Scientist: One target aspartate stands out at this site, paired with two arginines of a 63-residue minibinder. The target is the bacterial HTH-type transcriptional regulator SarZ.

Target sequence: MERRNQPIGFMVKQINNVFEKDLNEKLRTIGITSSQCAVLDYLFHTSKDEVNQRDVERHLSLKNPTVTGILKRLDEKGFILCVPNAVDKRRKNIYLTEKAYDIQRRMETDRKKMDRNLTRGMKKKEIEALVKGLEKMLYNIAEP

Starting binder: MFLSEEEIDKLLEKLKKLEKEVRKFRKEGDKESENAVAALFSKVNKEIHKDFPSFFFSYFYNF

The predicted pose of the binder on its target:
């Protein structure tokens, strides 16, 4: 709590453990697996206008039968629409649904709340200094 | 960049309705209607999300 002298890396790991525990709890509540979450994560962050199954296979390095099963379950749960292309019915187009965007917005709200709790009691200048320090740490470890 | 909140709300409601129709026709086995409604869904979906940034910060997956 007020222990000084702890290595910074250990403190970062402890904070990350709290975030990971929170994520796992939310995935269980939503009722999706980690592999289903990885597919949704890709779909939210891809810049492609039209995403097909092969795009998912490449990005996640997963085999066709595995991705087919994941997409089918996400579709059944209402997180995506996976439909044959009108011109080439062998190609399946993948679209995020409003349910997926609703869940993403709820998760973002929850993360903002956790972020506020993380810096509770810190003044604006303290938070700014912390952010700058974290950015420098990220830069240091990304460039050996 | 130029869609009002009112326009977004209208498109979101249309998107939800189209999604329900796609699933309805799928359950009924009407593949032609499923594909036709999915094509319309795709057009509405593109309109809604063309203004969304691709910088979604996701905590779902730690890679």
């Amino acid at each position: 709590m007020e222990r000084r002298n702890q290595p910074i890396g250990f403190m970062v790991k402890q904070i990350n453990n709290v975030f990971e525990k929170d994520l796992n709890e939310k995935l269980r509540t939503i009722g999706i697996t980690s592999s289903q979450c990885a597919v949704l994560d890709y779909l939210f962050h891809t810049s492609k206008d039209e995403v097909n199954q092969r795009d998912v296979e490449r990005h996640l390095s997963l085999k066709n039968p595995t991705v087919t099963g994941i997409l089918k379950r996400l579709d059944e749960k209402g997180f995506i629409l996976c439909v044959p292309n009108a011109v080439d019915k062998r190609r399946k187009n993948i679209y995020l649904t409003e349910k997926a965007y609703d869940i993403q917005r709820r998760m973002e709200t929850d993360r903002k709340k956790m972020d506020r709790n993380l810096t509770r009691g810190m003044k604006k200048k303290e938070i700014e200094a912390l952010v700058k320090g974290l950015e420098k740490m990220l830069y240091n470890i990304a460039e050996p | 960049m130029f869609l009002s909140e009112e326009e977004i709300d209208k498109l979101l409601e249309k998107l939800k309705k189209l999604e329900k129709e796609v699933r309805k026709f799928r359950k009924e086995g009407d593949k032609e209607s499923e594909n036709a409604v999915a094509a319309l869904f795709s057009k509405v979906n593109k309109e809604i999300h063309k203004d969304f940034p691709s910088f979604f910060f996701s905590y779902f997956y730690n890679f």

Colleague: Every structure and binding verdict here comes from computation, not experiment.

Scientist: Take Arg23→Lys/Phe60→Met. In binder helix 1, Arg23 salt-bridges that aspartate, Asp75, and hydrogen-bonds to target backbone; in helix 3, Phe60 rests on target Leu23. Characterise the outcome.

Colleague: Predicted binding is unchanged, so the start remains the running best. Met60 keeps Leu23, but Lys23 holds nothing steadily. New contacts with target Val83 and Pro84 may compensate.

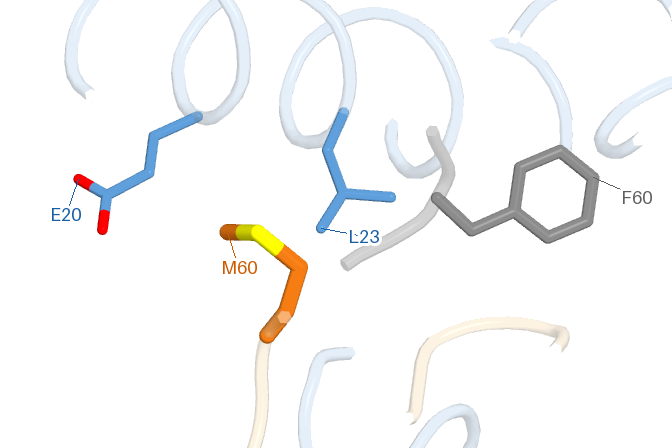
Phe60→Met near target Glu20 and Leu23, with the old side chain gray, the new orange and target residues blue. The close-ups each come from a single predicted structure, whose polar contacts are dashed; the discussion ignores those that don't recur across predictions.

Scientist: Ser58, in helix 3, hydrogen-bonds to target Asp41. Does Ser58→Glu cost anything?

Colleague: No, modelled binding holds, though the mutation isn't kept. Glu58 finds no stable partner, suggesting that bond is dispensable.

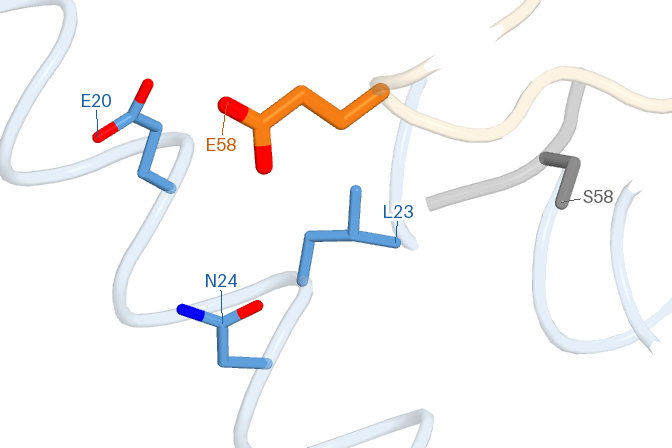
Ser58→Glu, with target Glu20, Leu23 and Asn24.

Scientist: Glu19, in helix 1, lies against target Leu81 and Thr97. What's the verdict on Glu19→Leu?

Colleague: Unfavorable: weaker predicted binding, so it's dropped. The binder can't be placed reliably, leaving no contacts to explain why.

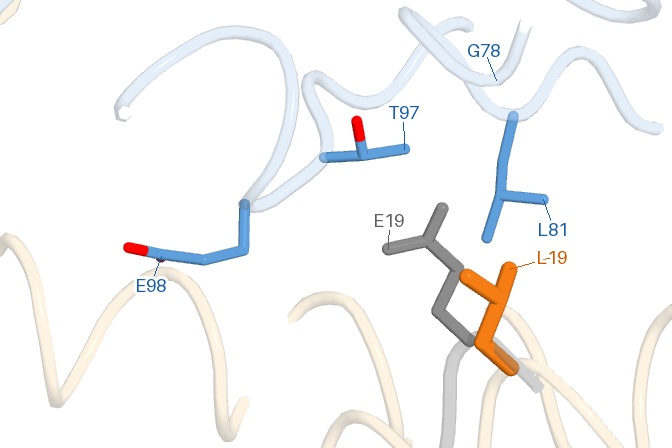
Glu19→Leu, with target Leu81, Thr97 and Glu98.

Scientist: Characterise Phe57→Tyr, where the old helix 3 ring grazes target His45 and Gln104.

Colleague: Unchanged predicted binding; Phe57 stays. The binder shifts and Tyr57 makes no lasting contact, so the hydroxyl apparently adds nothing.

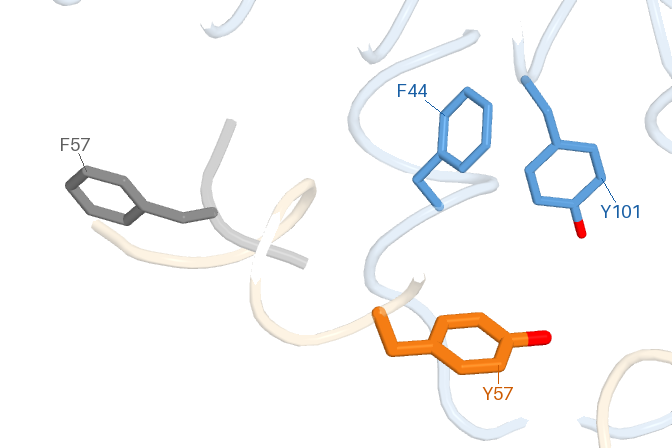
Phe57→Tyr, with target Phe44 and Tyr101.

Scientist: Further along that helix, Tyr61 brushes target Leu23. Is there a price for Tyr61→Phe?

Colleague: None is predicted, but it isn't adopted. Phe61 settles against target Cys37, seemingly too little to matter.

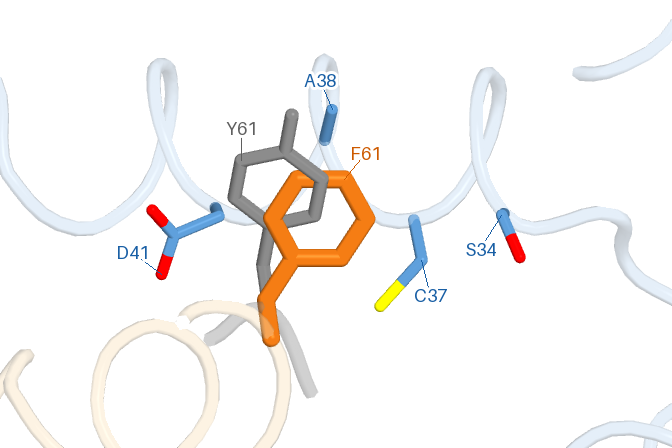
Tyr61→Phe, with target Cys37, Ala38 and Asp41.

Scientist: And the verdict on Glu19→Lys/Phe56→Leu? Glu19 touches target Leu81 and Thr97; Phe56, in helix 3, meets target Phe44 and His45.

Colleague: Indifferent: no real computed change, so neither is kept. Lys19 salt-bridges target Glu98, while Leu56 only skims target Asp41 and His45. Binder Arg23 loses its salt bridge, so gains and losses may cancel.

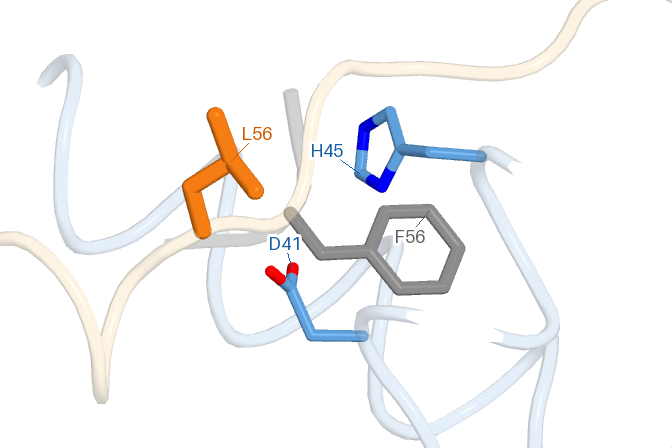
Phe56→Leu, with target Asp41 and His45.

Scientist: Characterise Phe41→Val/Phe57→Leu. Phe41, in helix 2, sits against target Leu81 and Tyr95; Phe57 grazes target His45 and Gln104.

Colleague: Improved predicted binding, making this the running best. Val41 keeps Leu81, Leu57 reaches target Cys37, and binder Ala39 picks up Tyr95. Smaller side chains may seat the helices better, but neither mutation can be credited alone.

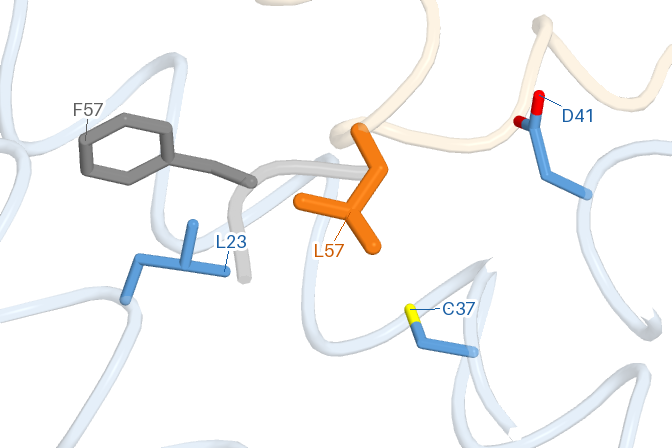
Phe57→Leu, with target Leu23, Cys37 and Asp41.

Scientist: Does Lys31→Tyr/Leu57→Val cost us? Lys31, in helix 2, touches target Pro84 and Lys89, and Leu57 has that Cys37 contact.

Colleague: No, binding is expected to hold, and the running best stands. Tyr31 keeps both partners. Val57 loses Cys37, suggesting that contact alone contributes little.

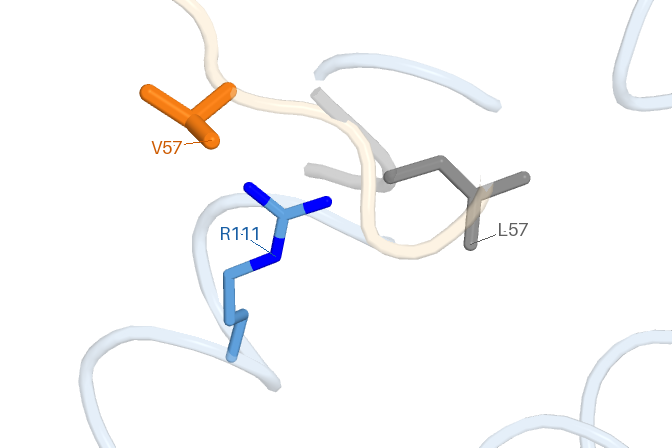
Leu57→Val, with target Arg111.

Scientist: Neither Phe56 nor Tyr61 now engages the target steadily. What's the verdict on Phe56→Gly/Tyr61→His?

Colleague: Favorable: stronger predicted binding, and both carry forward. His61 nestles against target Cys37, Ala38 and Asp41, hydrogen-bonding to Ala38's backbone. Binder Leu57 gains target Leu40 and Phe44. Shedding bulk may let helix 3 approach more closely, though the mutations' effects can't be separated.

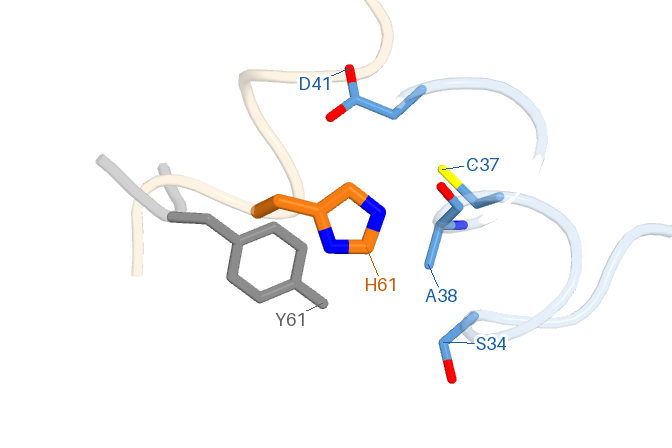
Tyr61→His, with target Cys37, Ala38 and Asp41.

Scientist: Characterise Glu34→Thr/Ser54→Ile. Glu34, in helix 2, touches target Val83; Ser54, in the loop before helix 3, hydrogen-bonds to target His45 and Gln104.

Colleague: Computed binding is unchanged, so neither stays. Thr34 keeps Val83, and Ile54 leans on target Phe44 and Gln104, perhaps trading hydrogen bonds for comparable packing.

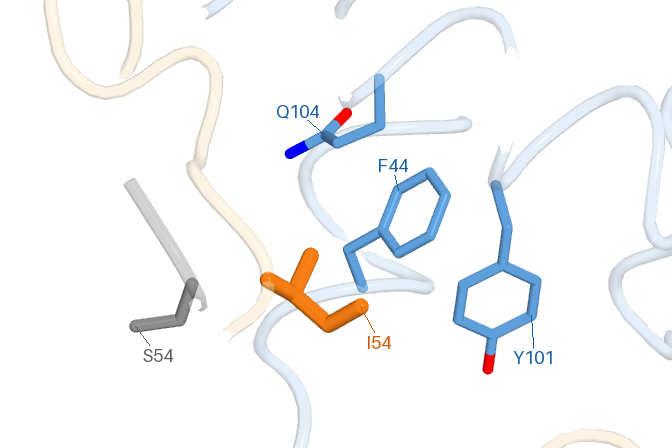
Ser54→Ile, with target Phe44, Tyr101 and Gln104.

Scientist: Do we lose anything with Phe55→Ala/Leu57→Gln? In helix 3, Phe55 skims target Gln104, Glu108 and Arg111. Leu57 contacts target Cys37, Leu40, Phe44 and Gln104, with a backbone hydrogen bond to the last.

Colleague: No, predicted binding holds, though the pair isn't kept. Neither new residue has a steady partner, so the contacts don't explain this tolerance.

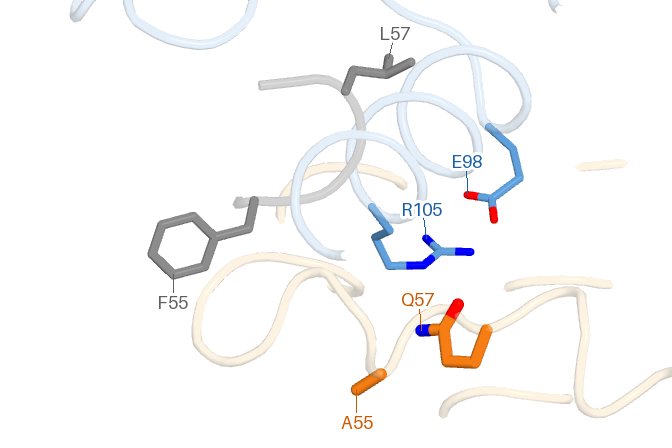
Phe55→Ala/Leu57→Gln, with target Glu98 and Arg105.

Scientist: What's the verdict on Leu57→Tyr, replacing that same well-packed leucine?

Colleague: Unfavorable: weaker modelled binding, so Leu57 remains. Tyr57 only brushes target His45 and Arg111, and binder Ser54 and Ser58 lose backbone hydrogen bonds. Since glutamine is tolerated, ring bulk may be the trouble. The earlier, neutral tyrosine trial replaces a ring that is already loose.

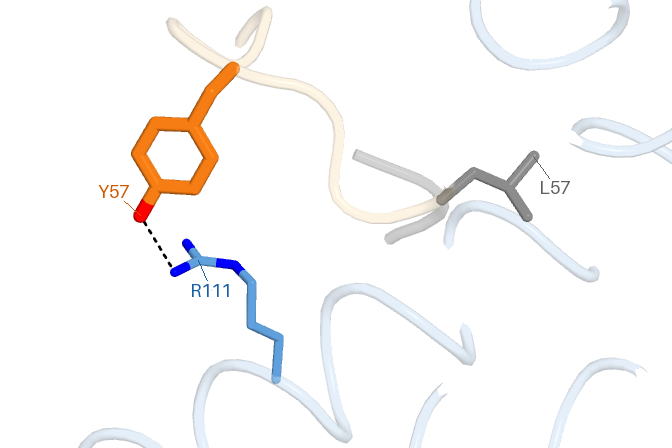
Leu57→Tyr, with target Arg111.

Scientist: Characterise Glu19→Asp. The glutamate now touches target Thr97 and hydrogen-bonds to the backbone of target Glu98.

Colleague: Greatly improved predicted binding; this becomes the running best. Asp19 itself hardly reaches target Leu81 and Thr97. Elsewhere on helix 1, Asp9 salt-bridges target Arg105, Leu12 meets target Tyr101 and Leu15 meets Thr97, while some contacts with target Val83 and Pro84 go. With lysine tolerated and leucine unfavorable, the position may prefer polarity, and a shorter side chain may let the helix settle.

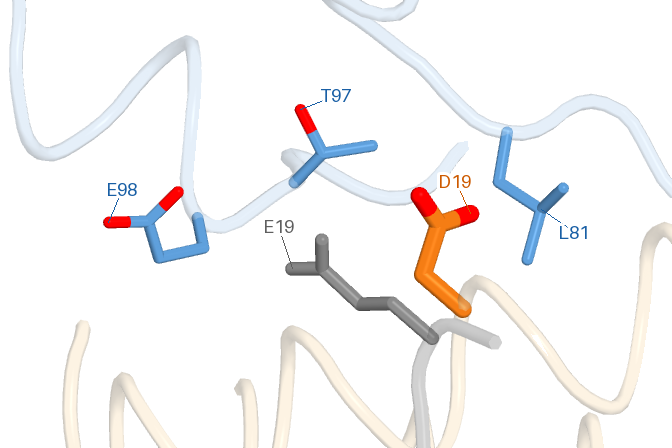
Glu19→Asp, with target Leu81, Thr97 and Glu98.

Scientist: Does Phe52→Met/Ser54→Pro cost anything? In the binder's loop, Phe52 lies against target Tyr101, Gln104 and Arg105, and Ser54's backbone bonds to target His45 and Gln104.

Colleague: No cost is predicted, and the running best stands. Met52 keeps the same partners, while Pro54 retains the His45 bond. Another sizeable hydrophobic side chain apparently serves at 52.

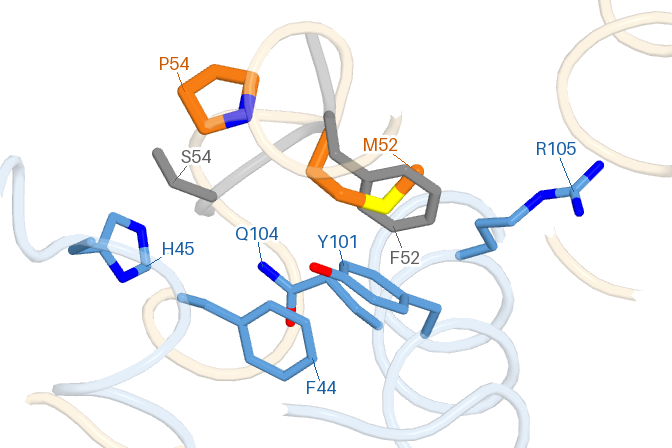
Phe52→Met/Ser54→Pro, with target His45, Tyr101, Gln104 and Arg105.

Scientist: Your verdict on Asn35→Asp/Ser54→Met? Asn35, in helix 2, grazes target Val83, Pro84 and Ala86; Ser54 has those same backbone bonds.

Colleague: Indifferent: no real change in expected binding, so neither is retained. Asp35 stays peripheral, and Met54 keeps the bond to target His45, plausibly because it runs through the backbone.

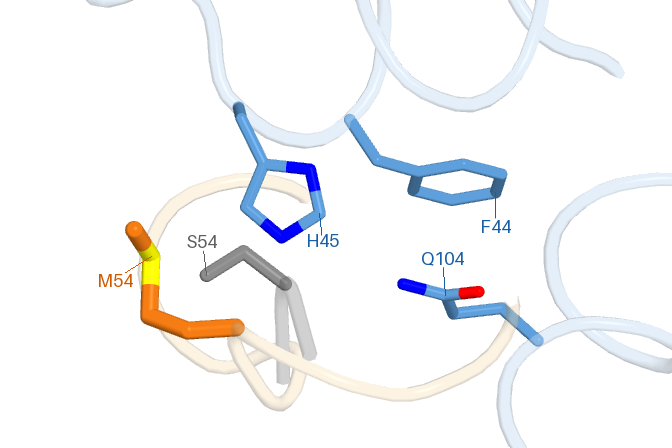
Ser54→Met, with target Phe44, His45 and Gln104.

Scientist: Characterise Arg23→Lys/Leu57→Met. Arg23 salt-bridges target Asp75, bonds to the target backbone there and at Ile80, and touches target Leu81. Leu57 sits among target Cys37, Leu40, Phe44 and Met107.

Colleague: Impaired predicted binding, so both are dropped. Lys23 keeps only Leu81, and Met57 moves to target Arg111. Losing the polar network, the hydrophobic seat or both could be responsible; the earlier trial with Lys23 is neutral, and this one isolates neither.

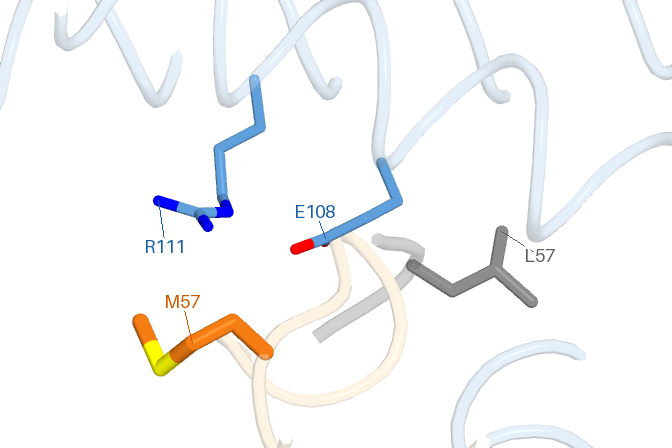
Leu57→Met, with target Glu108 and Arg111.

Scientist: Which design comes out best overall?

Colleague: The one carrying Glu19→Asp/Phe41→Val/Phe56→Gly/Phe57→Leu/Tyr61→His. It has a confidently modelled interface and is predicted to bind far better than the start.

Final binder: MFLSEEEIDKLLEKLKKLDKEVRKFRKEGDKESENAVAALVSKVNKEIHKDFPSFGLSYFHNF

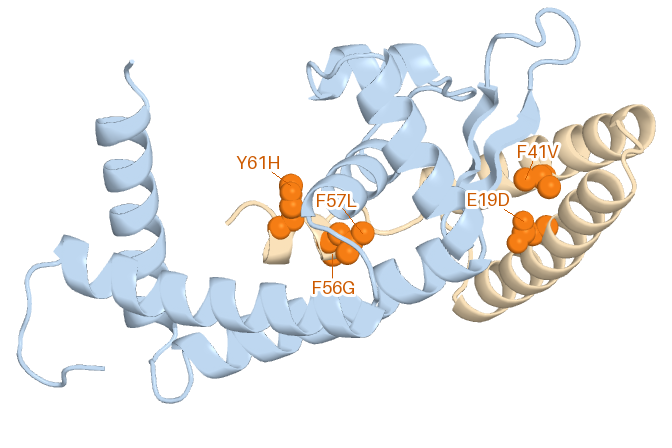
The final complex, with the target pale blue, the binder pale orange and side chains that differ from the start as orange spheres.

Scientist: So what does SarZ want from a binder?

Colleague: The predictions favor contact from all three helices. On helix 1, that means a short, polar aspartate at 19, with Leu12 and Leu15 against target Tyr101 and Asp9 opposite target Arg105. Binder Arg23 and Arg26 pair with target Asp75. On helix 2, a compact Val41 covers target Leu81 and Tyr95, while Asn45 and His49 hydrogen-bond to target backbone. Several of these are never varied, so their support comes from modelled contacts alone.

In the loop, the predictions suit a hydrophobic residue at 52 and tolerate variety at 54. On helix 3, they favor Gly56 together with His61, and a leucine at 57 facing target Cys37, Leu40, Phe44 and Met107, although glutamine there costs nothing in one pairing. They argue against leucine at 19, tyrosine in place of a seated Leu57, and Lys23 combined with Met57.